# Interface mutations in a minibinder against a Desulfovibrionaceae response regulator

The target is a Desulfovibrionaceae response regulator with a CheY-like receiver domain and a winged-helix DNA-binding domain; the sequence used may cover only one domain. Its binding site spans helices, a strand and a loop, with charged side chains bordering an aromatic and nonpolar patch.

Target sequence: MLRALIVDDDPINTRFLVEILTPYAICDTAGNGHAGLEAFRRALTVGPPYDLILLDVMMPGLDGHRALEGMRHLEHVQGVPSSDAAKVIMISALDDPRTMYRAFFQGQAMSFLPKPFSSETVLQELRKFDLIDSAQ

Starting binder, 92 residues: SKKKFKEKLKNYFDVLEEELEKDIKKEKKELLEKAKKEGLSEEEVKKRMEEKKESRKKQHLDVVLNYVETRYPGDPEVQKILQEVIEEYKKQ

Binder helix 1 lies along target L94, P97, M100 and Y101 and forms salt bridges with target D95 and R98. Helix 2 covers target F104 and F105 and extends to the strand from S111 to P114.

Nothing here is measured in a laboratory: structures and outcomes alike are computed predictions. Each mutant is made from, and compared with, the running best, initially the starting binder.

## Contacts along the target's Y101 helix and near P114

With Y to F at position 12 and R to L at position 56 in place, the target is predicted to be engaged far worse than by the running best. Binder Y12 originally rests on target L94, P97 and M100, and binder R56 on target F105. The mutant cannot be placed reliably, so neither the lost hydroxyl nor the lost arginine can be singled out.

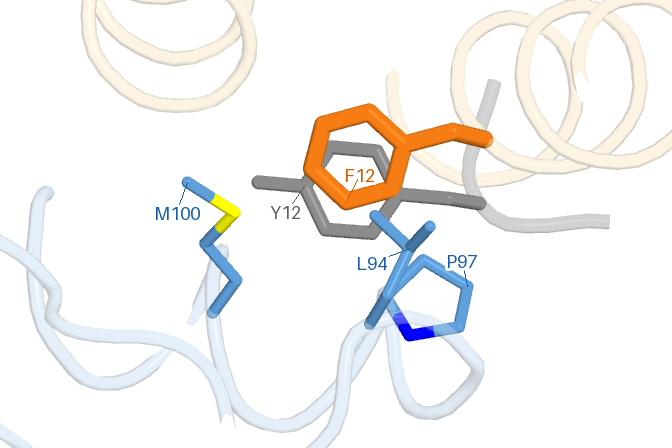
Y to F at position 12, with the old side chain gray, the new one orange and target L94, P97 and M100 blue. These views use one predicted model apiece and draw its polar contacts as dashes; the text goes by what most predictions agree on, which may be fewer bonds.

The predicted consequence of E to D at position 18 with Q to V at position 59 is weakened binding. Binder E18 forms a salt bridge with target R98, which the shorter aspartate only grazes. Binder V59 keeps the contact with target F105 and adds F104, so the lost charge pair is the likelier cost, although neither mutation is isolated.

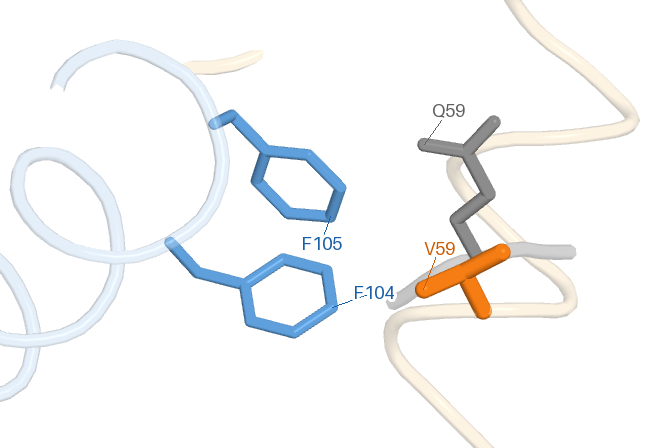
Q to V at position 59, beside target F104 and F105.

The mutant with L to N at position 20 is predicted to bind far less strongly than the running best. Binder L20, in helix 1, only brushes target Y101, and the mutant yields no dependable complex. So slight a contact does not explain the loss; leucine may help the binder's own helices form and pack.

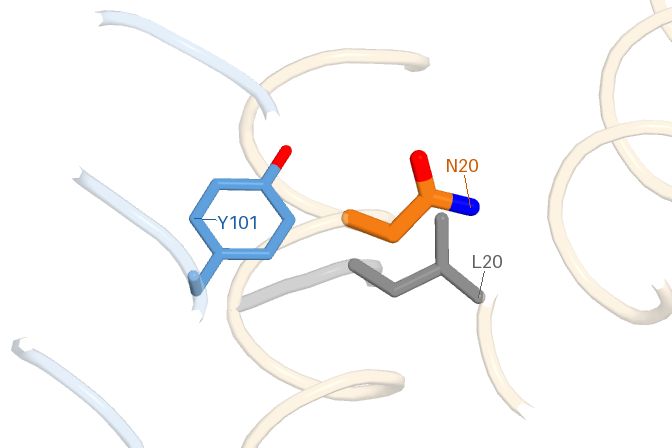
L to N at position 20, near target Y101.

When D to H at position 23 is modeled, the complex is greatly destabilized. Binder D23 lies against target Y101 and hydrogen-bonds to it, whereas the histidine mutant has no trustworthy placement. A compact carboxylate plausibly suits the tyrosine hydroxyl better than a bulkier, mostly neutral ring.

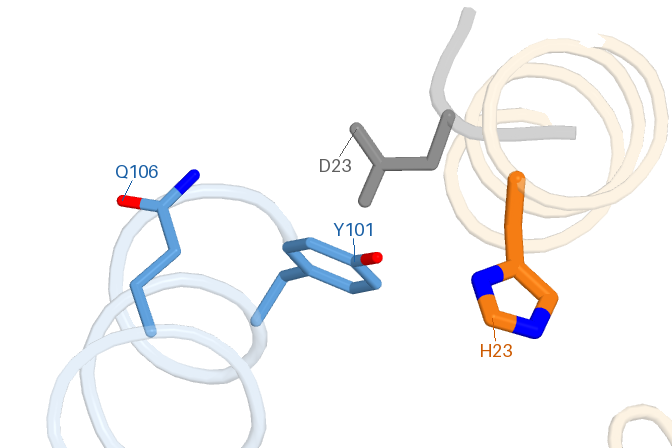
D to H at position 23, with target Y101 and Q106.

With D to K at position 23 and R to Q at position 71 installed, the binder is expected to prove far inferior. The mutations replace the hydrogen-bond partner of target Y101 and shorten a helix 2 side chain that lies on target P114 and P116. The new contacts are uncertain, but the result fits a preference for aspartate at position 23.

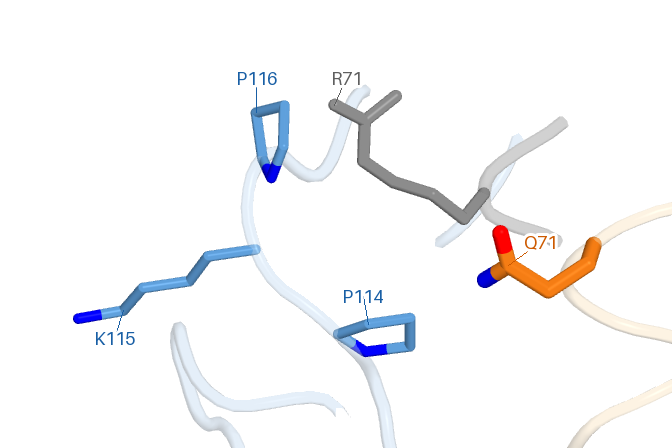
R to Q at position 71, near target P114, K115 and P116.

With K to H at position 8 and Y to K at position 12 in place, modeled engagement of the target is far poorer than for the running best. Binder K8 pairs with target D95, while binder Y12 covers target L94, P97 and M100. No reliable arrangement emerges. Histidine probably weakens the charge pair, and lysine would bring a charge to a nonpolar patch.

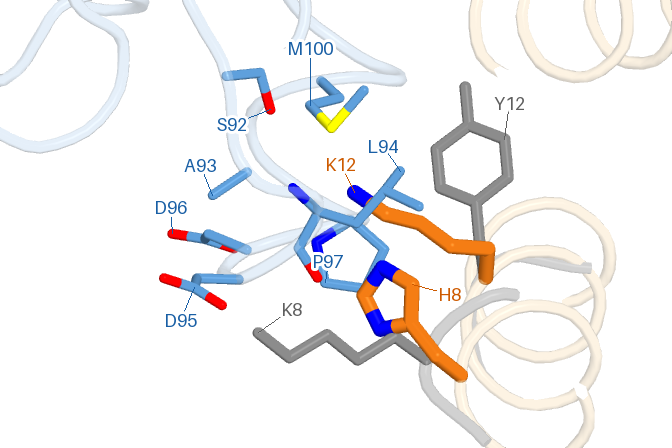
Y to K at position 12 and K to H at position 8, laid onto the earlier design's pose near target L94, D95, P97 and M100.

The computed consequence of Y to F at position 12 with Q to L at position 79 is weaker binding. Binder F12 retains the tyrosine's contacts with target L94, P97 and M100, and position 79, in helix 3, makes no lasting target contact either way. Binder R56 gains a hydrogen bond to target Y101, while binder E19 loses its packing against target R98. These shifts do not clearly explain the decline.

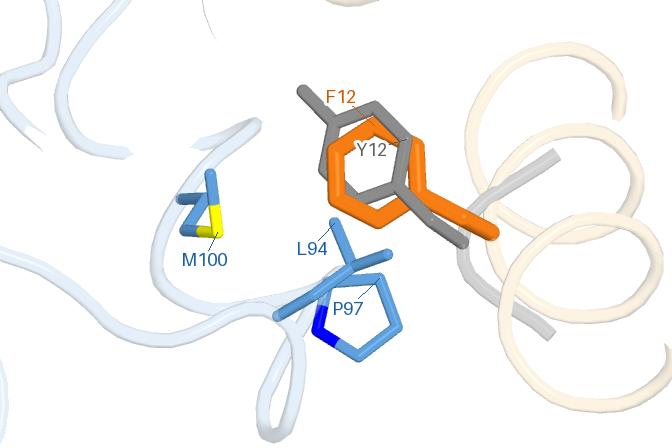
Y to F at position 12, against target L94, P97 and M100.

The mutant with D to F at position 23 and R to W at position 71 is expected to bind much less strongly than the running best. Its position on the target is unresolved. Phenylalanine cannot reproduce the aspartate's hydrogen bond to target Y101, and a rigid tryptophan may fit poorly where arginine meets target P114 and P116. Either could be responsible.

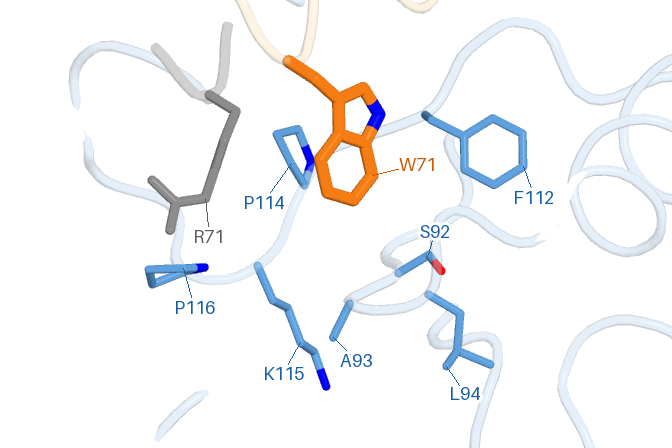
R to W at position 71, with target residues including L94, F112, P114 and P116.

When L to S at position 20 and H to Q at position 60 are modeled together, the complex is severely destabilized. Binder L20 skims target Y101, and binder H60 sits against target Y101 and F105. The mutant gives no credible bound structure; two polar replacements may leave too little packing around these rings. The starting binder remains the running best.

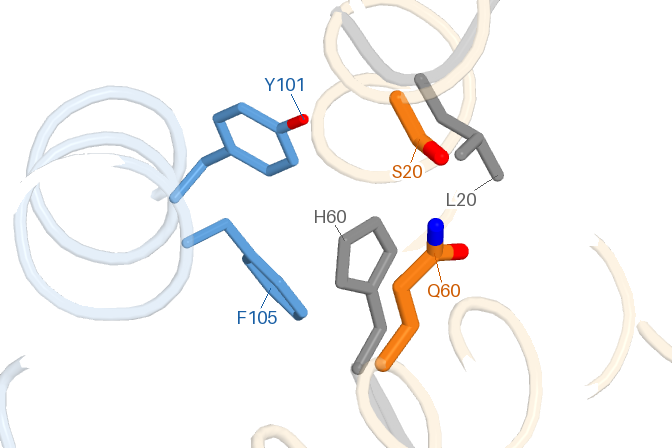
H to Q at position 60 and L to S at position 20, with target Y101 and F105.

## Target P97, the aromatic patch and the adjoining strand

With Y to M at position 12 installed, the binder is predicted to prove far superior, and it becomes the running best. Of the tyrosine's partners, target L94, P97 and M100, methionine keeps only P97. Meanwhile, binder V63 trades target F112 for M100 and F105, binder N66 gains target F104 but loses its hydrogen bond to E125, and binder H60 leaves target Y101. A slimmer, flexible, uncharged side chain may let helix 2 settle differently, in a way that neither an aromatic ring nor lysine would support.

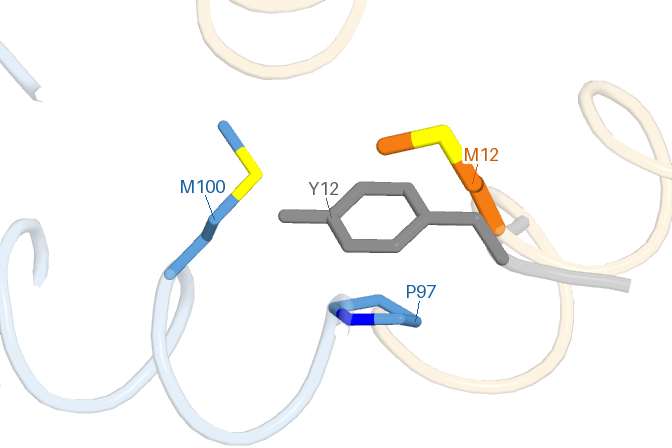
Y to M at position 12, near target P97 and M100, with the old binder laid onto the new pose.

With F to M at position 5 and H to M at position 60 in place, predicted engagement falls far below that of the running best. Binder position 5 has no persistent target contact before or after, and position 60 stays on target F105. Binder N66 loses target F104 and the F112 backbone but hydrogen-bonds to K128, while binder M12 and Y67 gain packing on target M100 and a hydrogen bond to D95, respectively. The cost could lie in this rearrangement or in the binder's own packing.

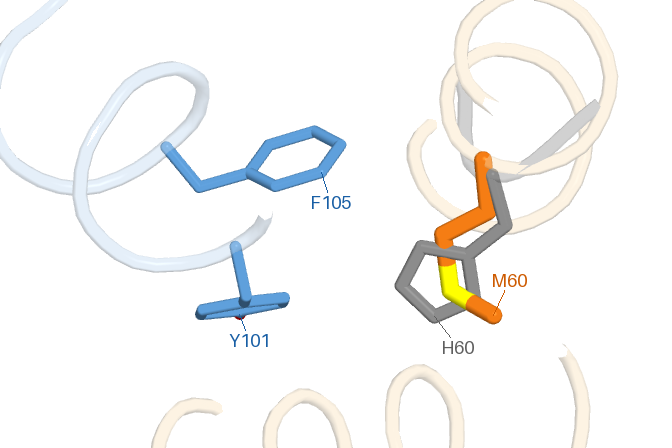
H to M at position 60, beside target Y101 and F105.

The expected consequence of N to I at position 66 is greatly weakened binding. Binder N66 touches target F104 and hydrogen-bonds to target S111 and the F112 backbone; isoleucine keeps only the F104 contact. Binder E69 also loses its salt bridge to target K128, and binder T70 its contact with target L113. The strand appears to need a polar partner here.

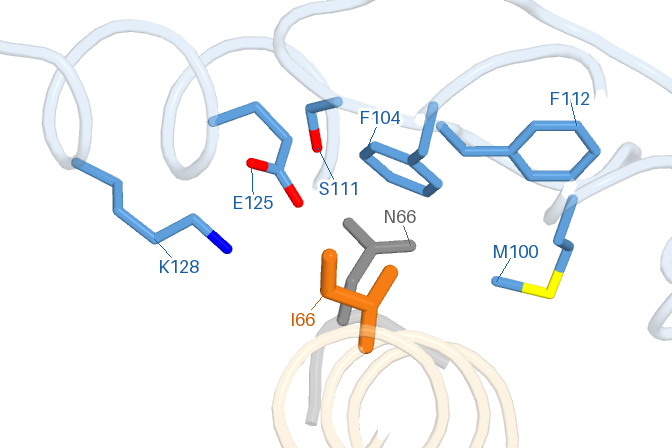
N to I at position 66, with target residues including F104, S111, F112 and K128.

The mutant with L to N at position 20, now on the M12 background, is predicted to bind less strongly than the running best. Binder N20 lies more fully against target Y101 than leucine does, so the contacts do not account for the decline. Asparagine's lower helix propensity is one possible cause.

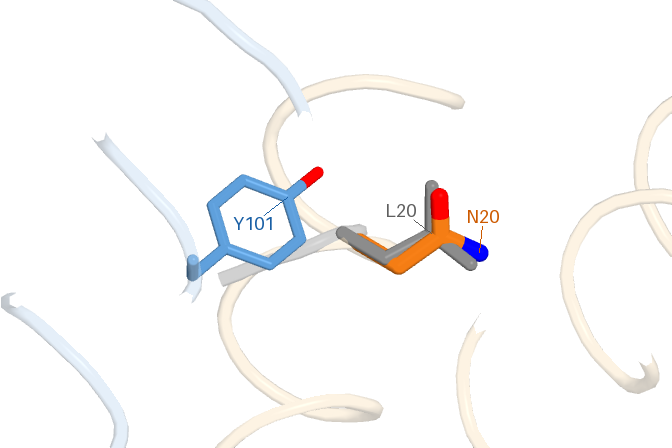
L to N at position 20, beside target Y101.

When L to N at position 20 is modeled together with H to I at position 60, the complex is stabilized, and both mutations join M12 in the running best. Binder N20 only grazes target Y101, and I60 takes over the histidine's contact with target F105. Binder K22 moves away from the like charge of target R98, while binder N66 loses its bond to the target F112 backbone. Since N20 alone is unfavorable, the gain points to isoleucine, at least in this pairing. Its branched nonpolar shape may suit the ring better than glutamine or methionine, though each of those appears only alongside another mutation.

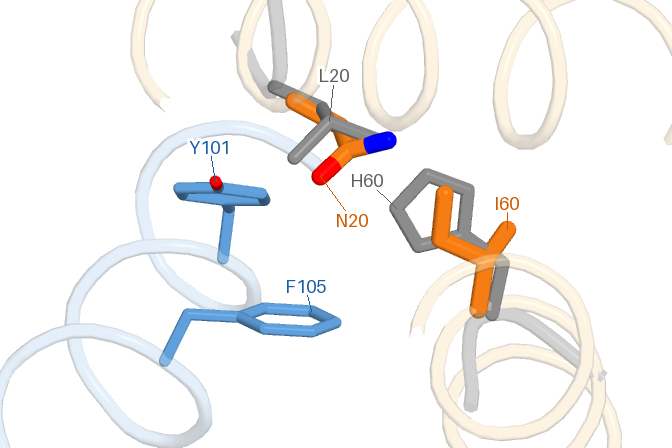
H to I at position 60 and L to N at position 20, with target Y101 and F105.

## Along binder helix 2

With Y to V at position 67 and T to K at position 70 installed, the binder is predicted to be far inferior to the running best. Binder Y67 contacts target D95 and M100, whereas V67 meets L94, M100, F112 and P114. Binder T70 rests on target L113 and E125; K70 hydrogen-bonds to target S111 and the F112 backbone, touches P114 and pairs with E125, but approaches the positive K128. Binder N66 loses target F104 and S111, and binder K8 loses target D95. The new contacts may come at the price of displacing N66, although the two mutations cannot be separated.

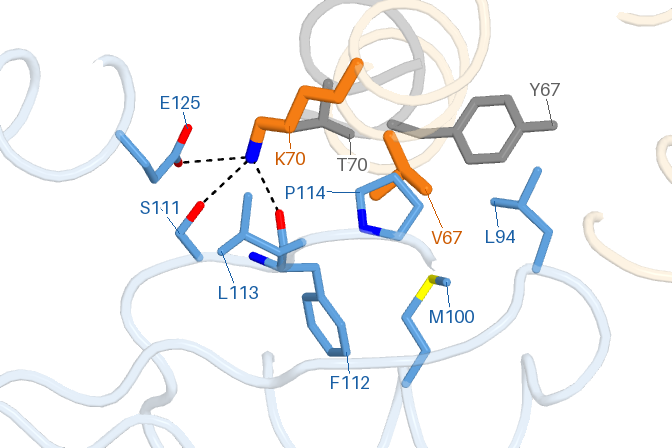
T to K at position 70 and Y to V at position 67, with target residues including M100, S111, F112, P114 and E125.

With L to P at position 61 in place, the target is predicted to be engaged better than by the running best, and the mutation is kept. Neither side chain makes sustained contact with the target. Binder N20 and D23 gain hydrogen bonds to target Y101 and Q106, respectively, although binder K8 loses its salt bridge to target D95 and binder K22 again nears target R98. Proline usually disrupts helices, but here it may bend helix 2 and indirectly reposition helix 1.

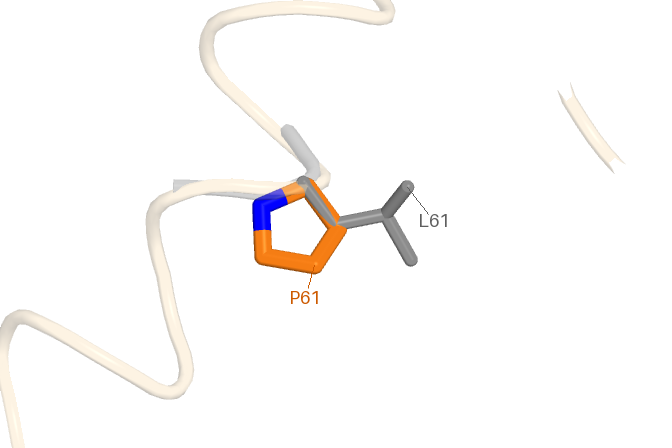
L to P at binder position 61.

## The whole interface

The overall best design carries M12, N20, I60 and P61. Its interface is confidently modeled, and it is predicted to bind far better than the starting binder.

Final sequence: SKKKFKEKLKNMFDVLEEENEKDIKKEKKELLEKAKKEGLSEEEVKKRMEEKKESRKKQIPDVVLNYVETRYPGDPEVQKILQEVIEEYKKQ

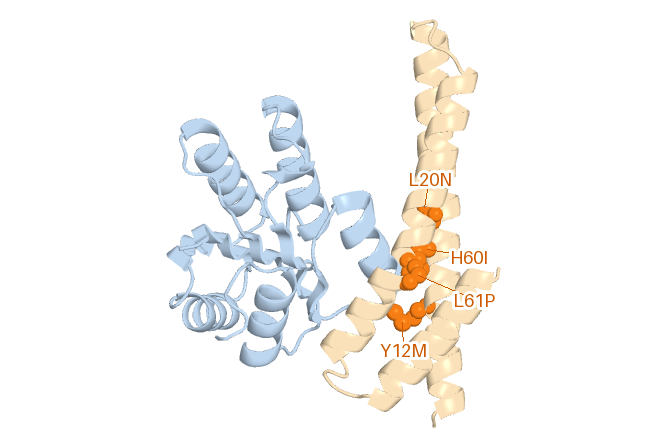
The whole final complex, with the target pale blue, the binder pale orange and side chains that differ from the start as orange spheres.

The predictions favor moderately sized nonpolar side chains at the center of the interface: a flexible methionine at binder position 12 against target P97, isoleucine at 60 against target F105, and valine at 63, never itself varied, across target M100, F104 and F105. Around them, they favor well-placed polar groups: aspartate at 23 for target Y101 and Q106, asparagine at 66 for target S111 and the neighboring backbone, and glutamates at 18 and 19 that reach target R98. Asparagine at 20 is supported only alongside I60, and proline at 61 only on that background.

The predictions disfavor histidine at binder position 23, isoleucine at 66 and asparagine alone at 20. Paired mutations also argue, less directly, against lysine at 12, a shorter acid at 18, lysine or phenylalanine at 23, and valine at 67 combined with lysine at 70.